# Designing an antibody Fv against a FeoC domain protein

An aspartate sits where a loop runs into a helix on the target, with a glutamate beside it and hydrophobic side chains just beyond. The target is an HTH-type FeoC domain-containing transcriptional regulator from Alphaproteobacteria, and the sequence used may be one domain of it.

Target: MLILELKKYIMEHPRVSLLEITKKFNLSGEQARNMLDHWVERGKLDRFKPTQICGGCKCVNDECLVLSMELYTWNKV

Starting antibody Fv: VH: EVQLQQSGAELVKPGASVKLSCTASGFTITDNLIHWVKQRPEQGLEWIGRILAVLGNIKYDPKFQGKATITADTSSNSAYLQLSSLTSEDTAVYYCSRFEPFRGLLYWGQGTLVTVSA VL: DIQMTQSPSSLSASLGGKVTITCKASQDIRNYLAWYQHKPGKGPRLLIHYASNLAPGIPSRFSGSGSGRDYSFSISNLEPEDIATYYCLQWYSGTTFGGGTKLEIK

Computed backbone of the complex, before any changes:
């Protein structure tokens, strides 16, 4: 159930951050990243970092800041 | 592999300034947090500050405000720590480290010894 | 500003024994805490992250526990290579090391 809801959310929100995923699904960064690794390894999900981000506007510490910079996009091809 | 290579030991006089470098390989410093840490002989570890170059976001421990200046040069993939108005209390090993979410300061450089001697 | 109070400042213990080191934070740090080993001439080595997770390549005789403000770190089956100084680090708000614990083995 959780994994299917996560997939649906990512497909609906291109360029979603790891931070958004952790907040939406009440996961740690490591828990969320472990769940996403399955799709990244199979080429279904792209993991990338932007050159411009606004995540720092909402972050209270470095953990949050770094998580806001890890972005995901479902690979349509 | 992630590596941080630091510049060599420095012997400097009181009142001078020194600039230490930390060059990354296996990742880019642009979008990674680089921290600086001081370790004095027979003393503990002290956090100095950190930089996130892509945002121009720099933070210092209040004890190092005015003493330390942290910069980065993305073209050389290097972070720098400049120490001003050197005194004997600045004699220490200085480390750079890359922050890793969930894990804290995971990757460390080898350290740079700065000796301030009259 | 989060203060980290690390105890004790030094320890002496026998080979094969067990030691426990504590860190107390001035406020809840939500398990944003790591433990490091530091030996002269080498960079710090991460042992435990997020209060209780063993870092890659670290033997299971190292362990961490705690939550909120109160955290503990233990080494069992002490070996000669464990002679070092140990530090906690928090990164929940700012970044702060504990004062360190020098470990000697006799």

All structures and outcomes here are a model's predictions, plausible but never checked by experiment. Binder residues carry H: for the heavy chain or L: for the light chain, target residues have no prefix, and numbering is sequential along each chain.

That aspartate, Asp62, began in a salt bridge with H:Arg50, with H:Leu33 and H:Phe99 against it. Its neighbor Glu63 met CDR-H3 and the light chain. CDR-H2 reached Leu65, Met69 and the target loop holding Thr51 and Ile53, while H:Arg103 paired with Glu30 on another helix. Each design was made from, and compared with, the best one so far, called the template.

1. H:Asn32→Trp with H:Arg50→Asn reduced predicted binding. In the template, H:Asn32 of CDR-H1 only grazed Lys49, whereas H:Arg50 of CDR-H2 held the salt bridge to Asp62. The new design could not be placed reliably on the target. A short, neutral asparagine cannot form that bridge, although the bulky tryptophan may also have interfered.

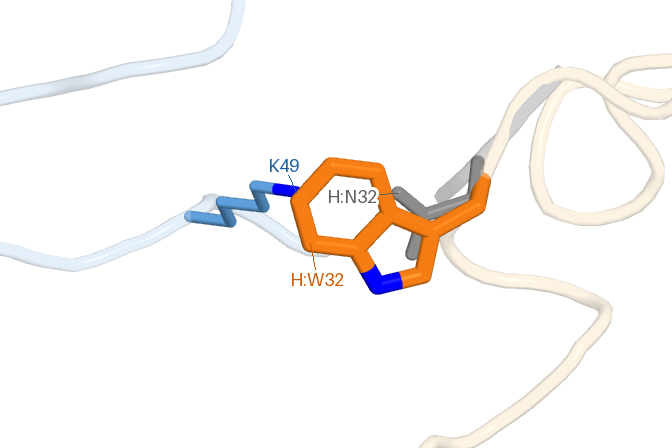
H:Asn32→Trp near Lys49, overlaid on the template's pose, with the old side chain gray, the new one orange and target residues blue. Throughout, dashed lines are the polar contacts of just the one model drawn; a bond that most other predictions lack is treated as absent in the text.

2. The pair H:Asn32→Gln and L:Tyr92→Ser was predicted to be neutral. Glutamine brushed Lys49 as asparagine had. In CDR-L3, serine preserved the hydrogen bond to Asn61, which came from the binder's backbone and so presumably did not need the tyrosine ring.

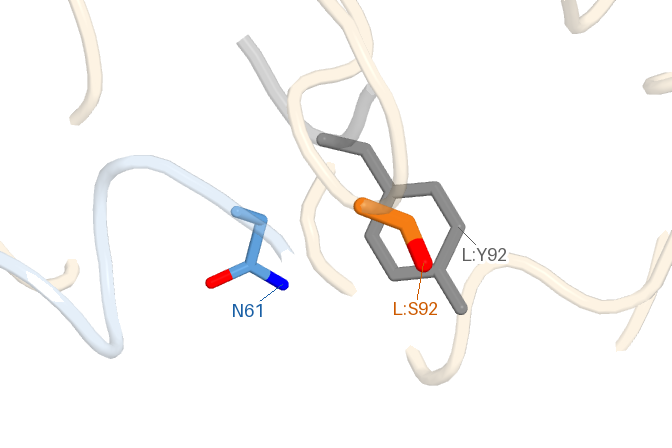
L:Tyr92→Ser beside Asn61.

3. H:Leu33→Lys and L:Thr95→Asp together were predicted to be strongly deleterious. The CDR-H1 leucine had rested on Asp62 and Val66, the CDR-L3 threonine had just reached Asp62, and no dependable pose remained afterward. Lysine may look like a partner for Asp62, but burying a charge near valine is costly. The new aspartate could also have repelled Asp62.

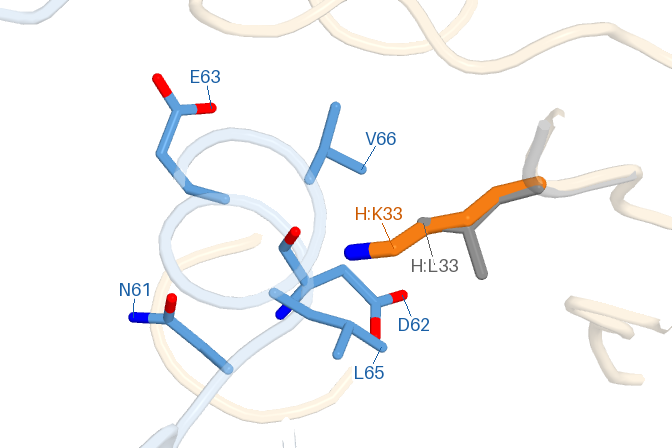
H:Leu33→Lys overlaid on the template's pose, with Asp62, Leu65 and Val66.

4. With L:Tyr32→Ile in CDR-L1, predicted binding was essentially unchanged. Tyrosine had lain against Glu63, while isoleucine made no lasting contact. L:Tyr50 of CDR-L2 took over, touching Glu63 and hydrogen bonding to it, which may have offset the loss.

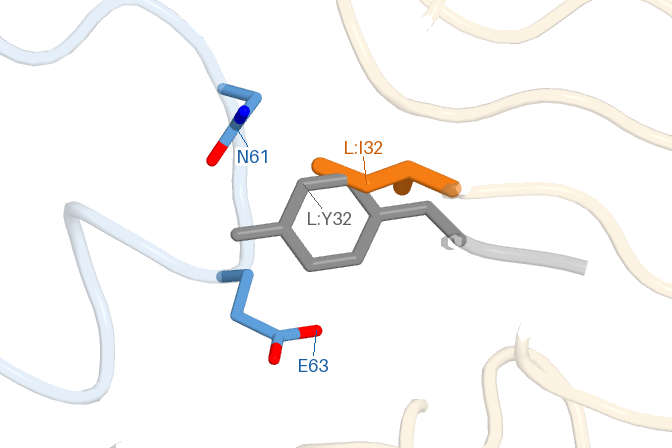
L:Tyr32→Ile near Asn61 and Glu63.

5. Combining H:Leu33→His, H:Phe102→Arg and L:Tyr32→Arg was predicted to diminish binding. The original residues had covered Asp62 and Val66, Glu30, and Glu63, respectively, and the new binder's position was uncertain. Adding positive charge opposite an acidic surface was not enough here, perhaps because it sacrificed the close fit of a leucine and two rings.

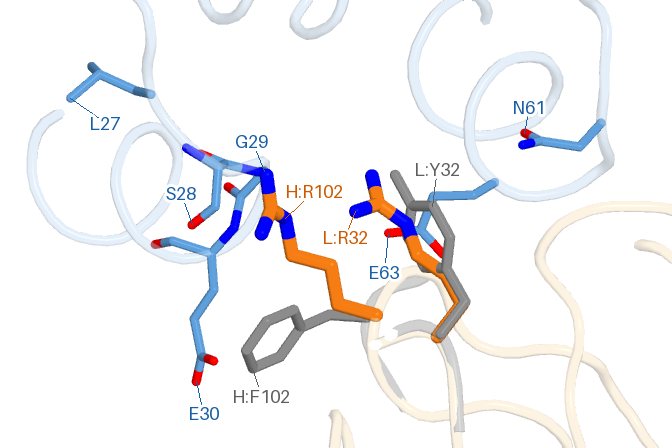
H:Phe102→Arg and L:Tyr32→Arg overlaid on the template's pose, near Glu30, Asn61 and Glu63.

6. In CDR-H3, H:Phe99→Thr with H:Pro101→Leu left predicted binding about the same. Threonine gave up the ring's contacts with Asp62, Glu63 and Val66. Leucine kept proline's contact with Val66 but traded Leu67 for Arg33. Nearby, H:Phe102 reached Arg33, H:Val54 met Met69, and L:Tyr32 replaced H:Phe102 and L:Trp91 in hydrogen bonding to Glu63. The gains and losses apparently balanced.

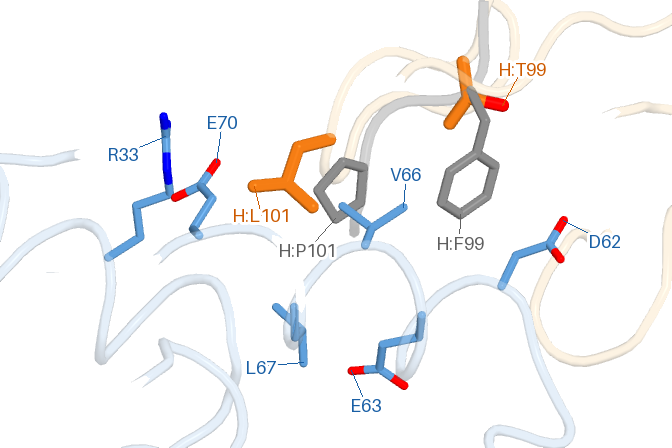
H:Pro101→Leu and H:Phe99→Thr with Arg33, Asp62, Glu63, Val66 and Leu67.

7. H:Pro101→Trp plus L:Tyr32→Asn was predicted to be deleterious. Proline had sat on Val66 and Leu67, and tyrosine on Glu63, but this design found no convincing placement. Tryptophan may have been too large for a space that accepted leucine, though the accompanying asparagine leaves the cause open.

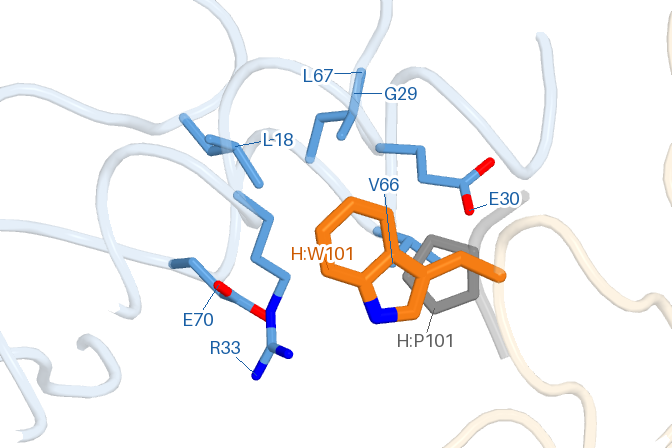
H:Pro101→Trp among Glu30, Arg33, Val66 and Leu67.

8. When H:Ala53→Pro was paired with H:Phe99→Leu, predicted binding was reduced. The alanine had no stable target contact, the phenylalanine had spanned Asp62, Glu63 and Val66, and the new pose was unreliable. Since design 6 tolerated losing that ring, its removal is an incomplete explanation. Proline, which restricts the backbone, might have distorted CDR-H2.

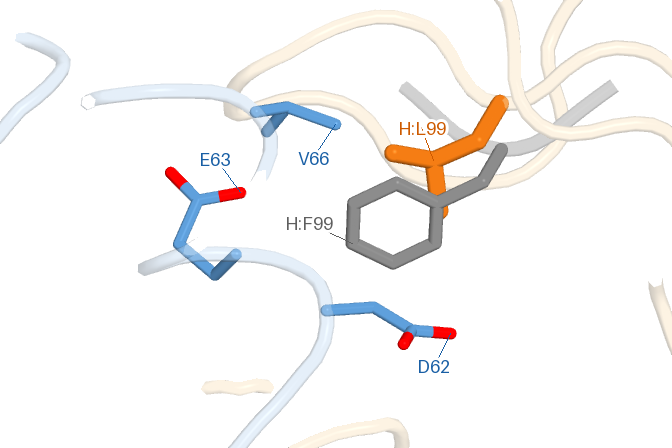
H:Phe99→Leu beside Asp62, Glu63 and Val66.

9. H:Leu55→Phe and L:Tyr92→Ser were together predicted to boost binding. In CDR-H2, leucine had touched only Ile53, whereas phenylalanine spread across Thr51, Gln52, Ile53 and Met69. Serine again kept the backbone bond to Asn61. A broad ring plausibly suits this meeting of target loop and helix, but neither substitution was tested alone. Both were carried into the new template.

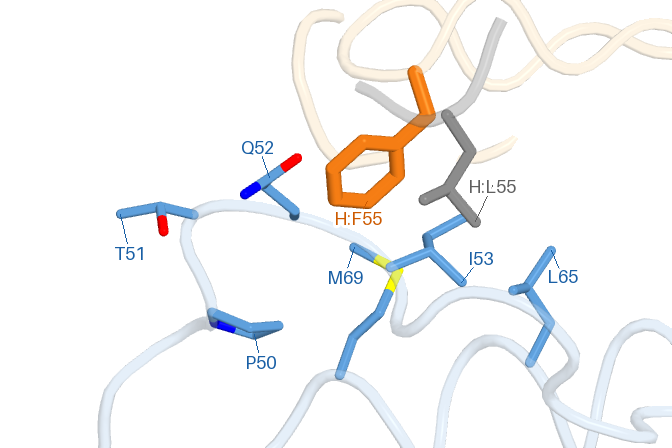
H:Leu55→Phe with Thr51, Gln52, Ile53 and Met69.

10. The adjacent substitutions L:Ser92→Met and L:Ser93→Ile were predicted to be neutral. Methionine retained the backbone bond to Asn61, and isoleucine skimmed Val60, where serine had skimmed both Val60 and Asn61. CDR-H3 adjusted a little, with H:Pro101 touching Leu67 and H:Phe102 exchanging Gly29 for Ser28. The added hydrophobic surface seemed to find little to cover.

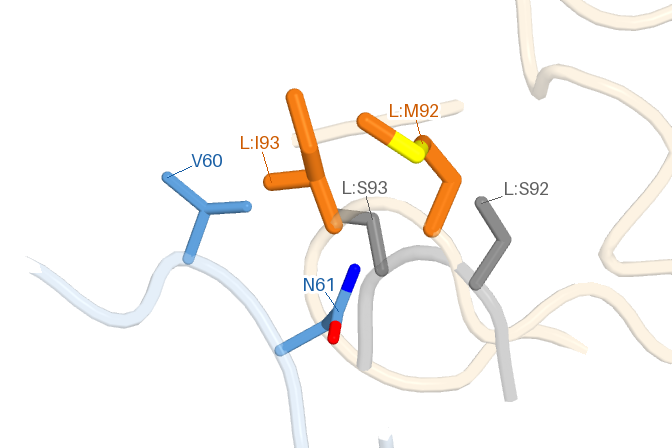
L:Ser92→Met and L:Ser93→Ile beside Val60 and Asn61.

11. With H:Asp31→Met and H:Pro101→Val, predicted binding was improved. Methionine stayed against Lys49 but gave up a salt bridge the aspartate had formed in the template. Valine touched Glu63 as well as Val66. H:Phe102 settled against Glu63, whose hydrogen bonds to that residue's backbone and to L:Trp91 gave way to one from L:Tyr32, and H:Leu33 lost Val66. Closer packing around Glu63 may have outweighed the losses, though the substitutions' shares cannot be separated. This design became the template.

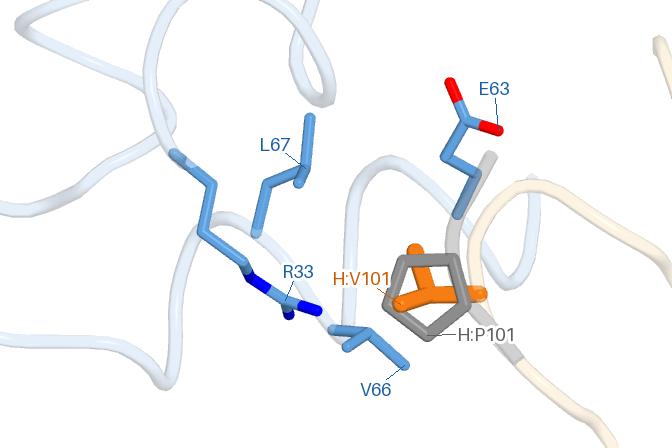
H:Pro101→Val with Arg33, Glu63, Val66 and Leu67.

12. H:Leu33→Tyr with L:Ser92→Phe was predicted to diminish binding. The binder adopted a different pose. Where leucine had met Asp62, tyrosine lay against Asn34 and Asp37 and hydrogen bonded to the latter. Phenylalanine rested on Lys49, its backbone bonding there instead of to Asn61. These new contacts replaced the old ones, suggesting that one or both rings fitted the original arrangement poorly.

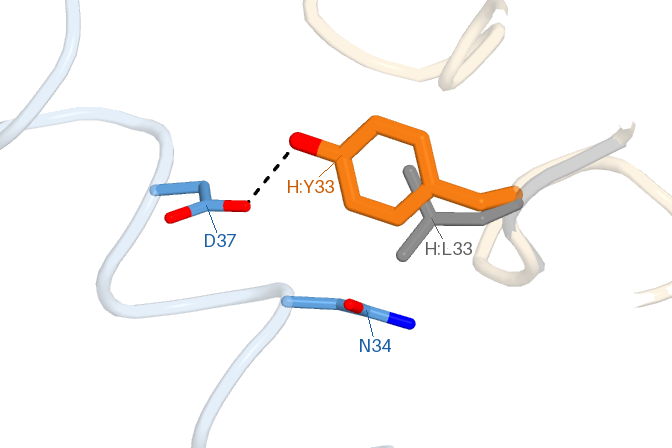
H:Leu33→Tyr with Asn34 and Asp37, the template's binder overlaid on the new pose.

13. H:Leu33→Asn, H:Phe55→Trp and L:Tyr50→Glu came next, and predicted binding was sharply reduced. No trustworthy pose emerged. Asparagine removed the leucine beside Asp62, and tryptophan enlarged a ring already fitted against Thr51 through Ile53 and Met69. L:Tyr50 had no persistent contact in the template, but glutamate there could repel nearby Glu63. Any of these might have contributed.

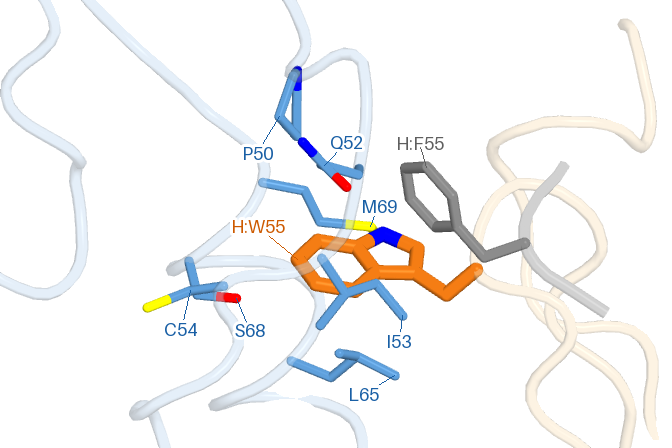
H:Phe55→Trp overlaid on the template's pose, near Gln52, Ile53, Leu65 and Met69.

14. The single substitution H:Arg50→Lys was predicted to be severely deleterious. Arginine had formed the salt bridge with Asp62, and with lysine the model could not settle on a pose. Both are positive, so charge alone seemed insufficient. Arginine's longer reach and flat guanidinium group, which can engage both carboxylate oxygens, probably mattered, consistent with design 1.

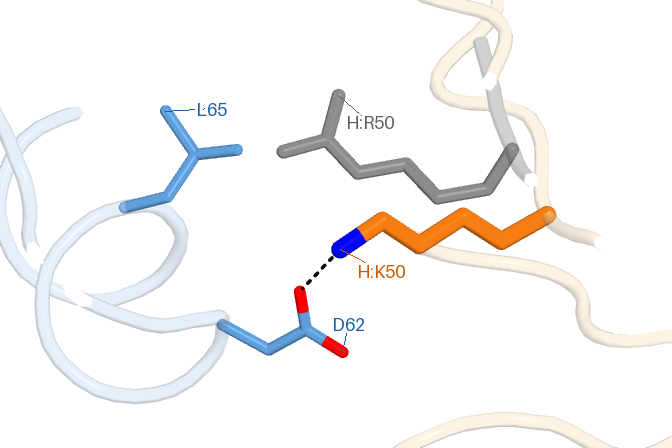
H:Arg50→Lys near Asp62 and Leu65.

15. On its own, L:Trp91→Leu in CDR-L3 was predicted to be beneficial, and it entered the template. Having lost its hydrogen bond in design 11, the tryptophan only brushed Asn61 and Glu63, and leucine brushed just Asn61. These contacts do not explain the gain. A smaller side chain may have eased crowding near CDR-H3.

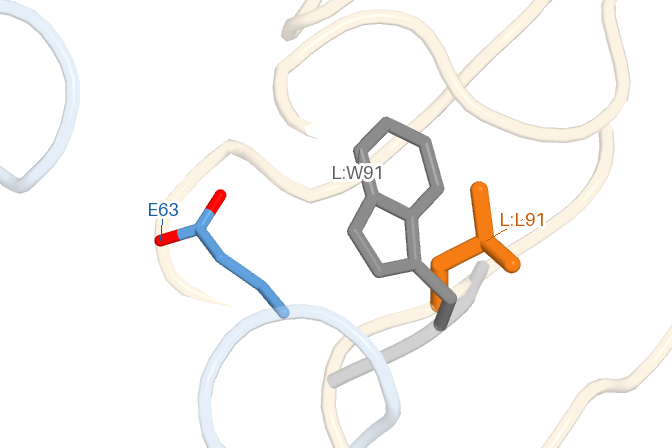
L:Trp91→Leu near Glu63.

16. H:Leu33→Tyr, this time alone, greatly reduced predicted binding. Leucine's contact with Asp62 gave way to an unresolved pose, so tyrosine was harmful in the model even without its partner from design 12. Designs with lysine, histidine or asparagine here had also lost ground, suggesting a snug site that prefers a moderately sized, nonpolar side chain.

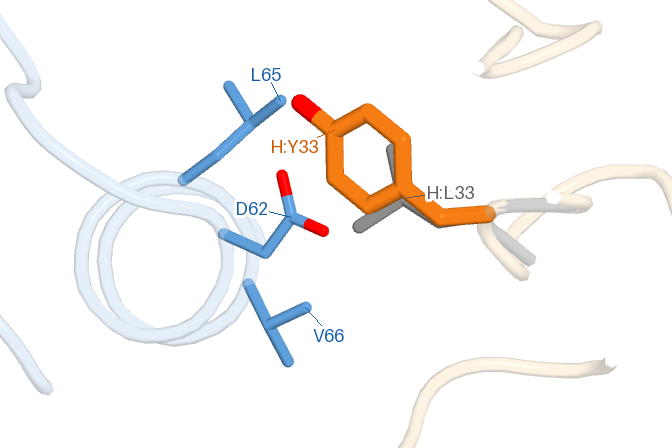
H:Leu33→Tyr overlaid on the template's pose, with Asp62, Leu65 and Val66.

17. After L:Tyr32→Ile and L:Ser93→Thr, predicted binding was little changed. Isoleucine gave up tyrosine's packing and hydrogen bond with Glu63 and merely grazed Asn61, while threonine skimmed Val60 as serine had. As in design 4, the tyrosine appeared dispensable, although this time no replacement contact accounted for it.

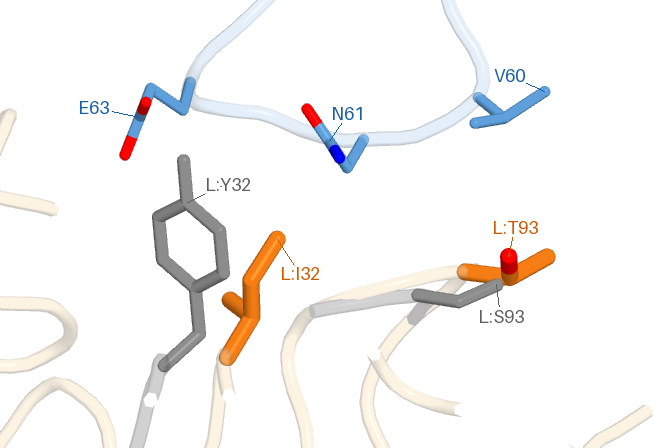
L:Tyr32→Ile and L:Ser93→Thr near Val60, Asn61 and Glu63.

18. H:Asn32→Gln, H:Val54→Lys and L:Ser93→Thr were jointly predicted to boost binding, and all were kept. Neither asparagine nor glutamine held a target contact, threonine still skimmed Val60, and lysine lightly touched Pro50 where valine had touched nothing consistently. H:Phe55 lost Met69. These small shifts do not explain the gain. The glutamine and threonine had appeared in neutral designs, but the lysine was never tested separately.

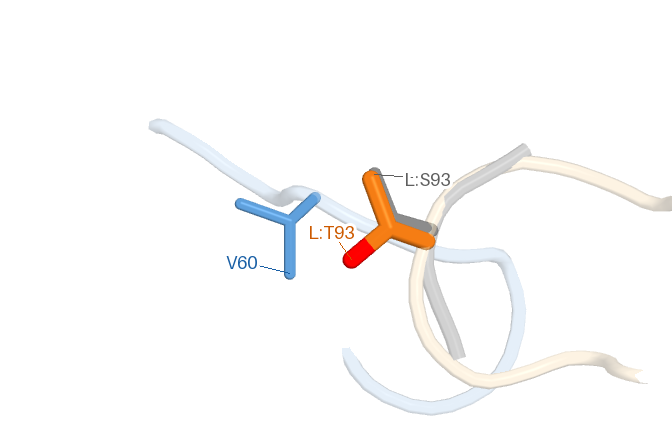
L:Ser93→Thr beside Val60.

Design 18 was the best overall, with predicted binding far better than at the start and an interface modelled with moderate confidence. It carried H:Asp31→Met, H:Asn32→Gln, H:Val54→Lys, H:Leu55→Phe, H:Pro101→Val, L:Trp91→Leu, L:Tyr92→Ser and L:Ser93→Thr.

Final antibody Fv: VH: EVQLQQSGAELVKPGASVKLSCTASGFTITMQLIHWVKQRPEQGLEWIGRILAKFGNIKYDPKFQGKATITADTSSNSAYLQLSSLTSEDTAVYYCSRFEVFRGLLYWGQGTLVTVSA VL: DIQMTQSPSSLSASLGGKVTITCKASQDIRNYLAWYQHKPGKGPRLLIHYASNLAPGIPSRFSGSGSGRDYSFSISNLEPEDIATYYCLQLSTGTTFGGGTKLEIK

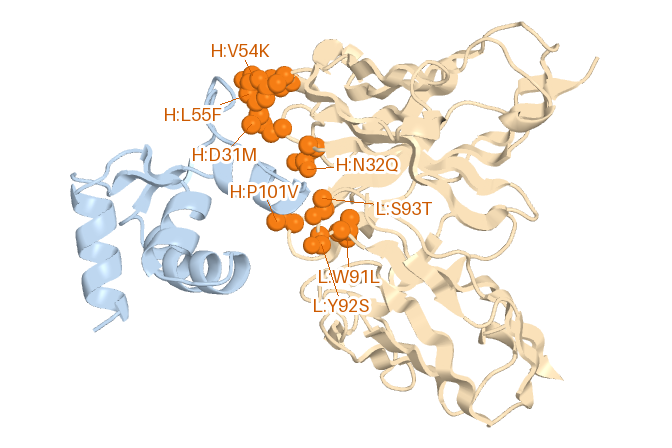
The final complex, with the target pale blue, the binder pale orange and side chains that differ from the start as orange spheres.

The predictions favor a binder anchored on Asp62, with H:Arg50 supplying a salt bridge and H:Leu33 fitting against Asp62 and Leu65. These positions had the clearest support from single substitutions. In the final model, H:His35 also hydrogen bonded to Asp62, and H:Arg103 paired with Glu30, but neither was varied.

Around that anchor, the predictions favor fitted hydrophobic side chains: H:Phe99 and a compact H:Val101 over Glu63 and Val66, H:Phe102 between the two helices, H:Phe55 along Thr51 through Ile53, and H:Met31 and H:Leu52 at Met69. Most of these choices rest on contacts or combined substitutions. The light chain was more permissive, accepting tyrosine, serine or methionine where the backbone of L:Ser92 bonded to Asn61, and leucine was preferred to tryptophan at L:Leu91.

The predictions argue against replacing H:Arg50, even with lysine, and against bulky or polar substitutes for H:Leu33. More tentatively, they discourage tryptophan in place of H:Val101 or H:Phe55, acidic residues near Asp62 and Glu63, and trading well-fitted side chains for positive charges simply because the site is acidic.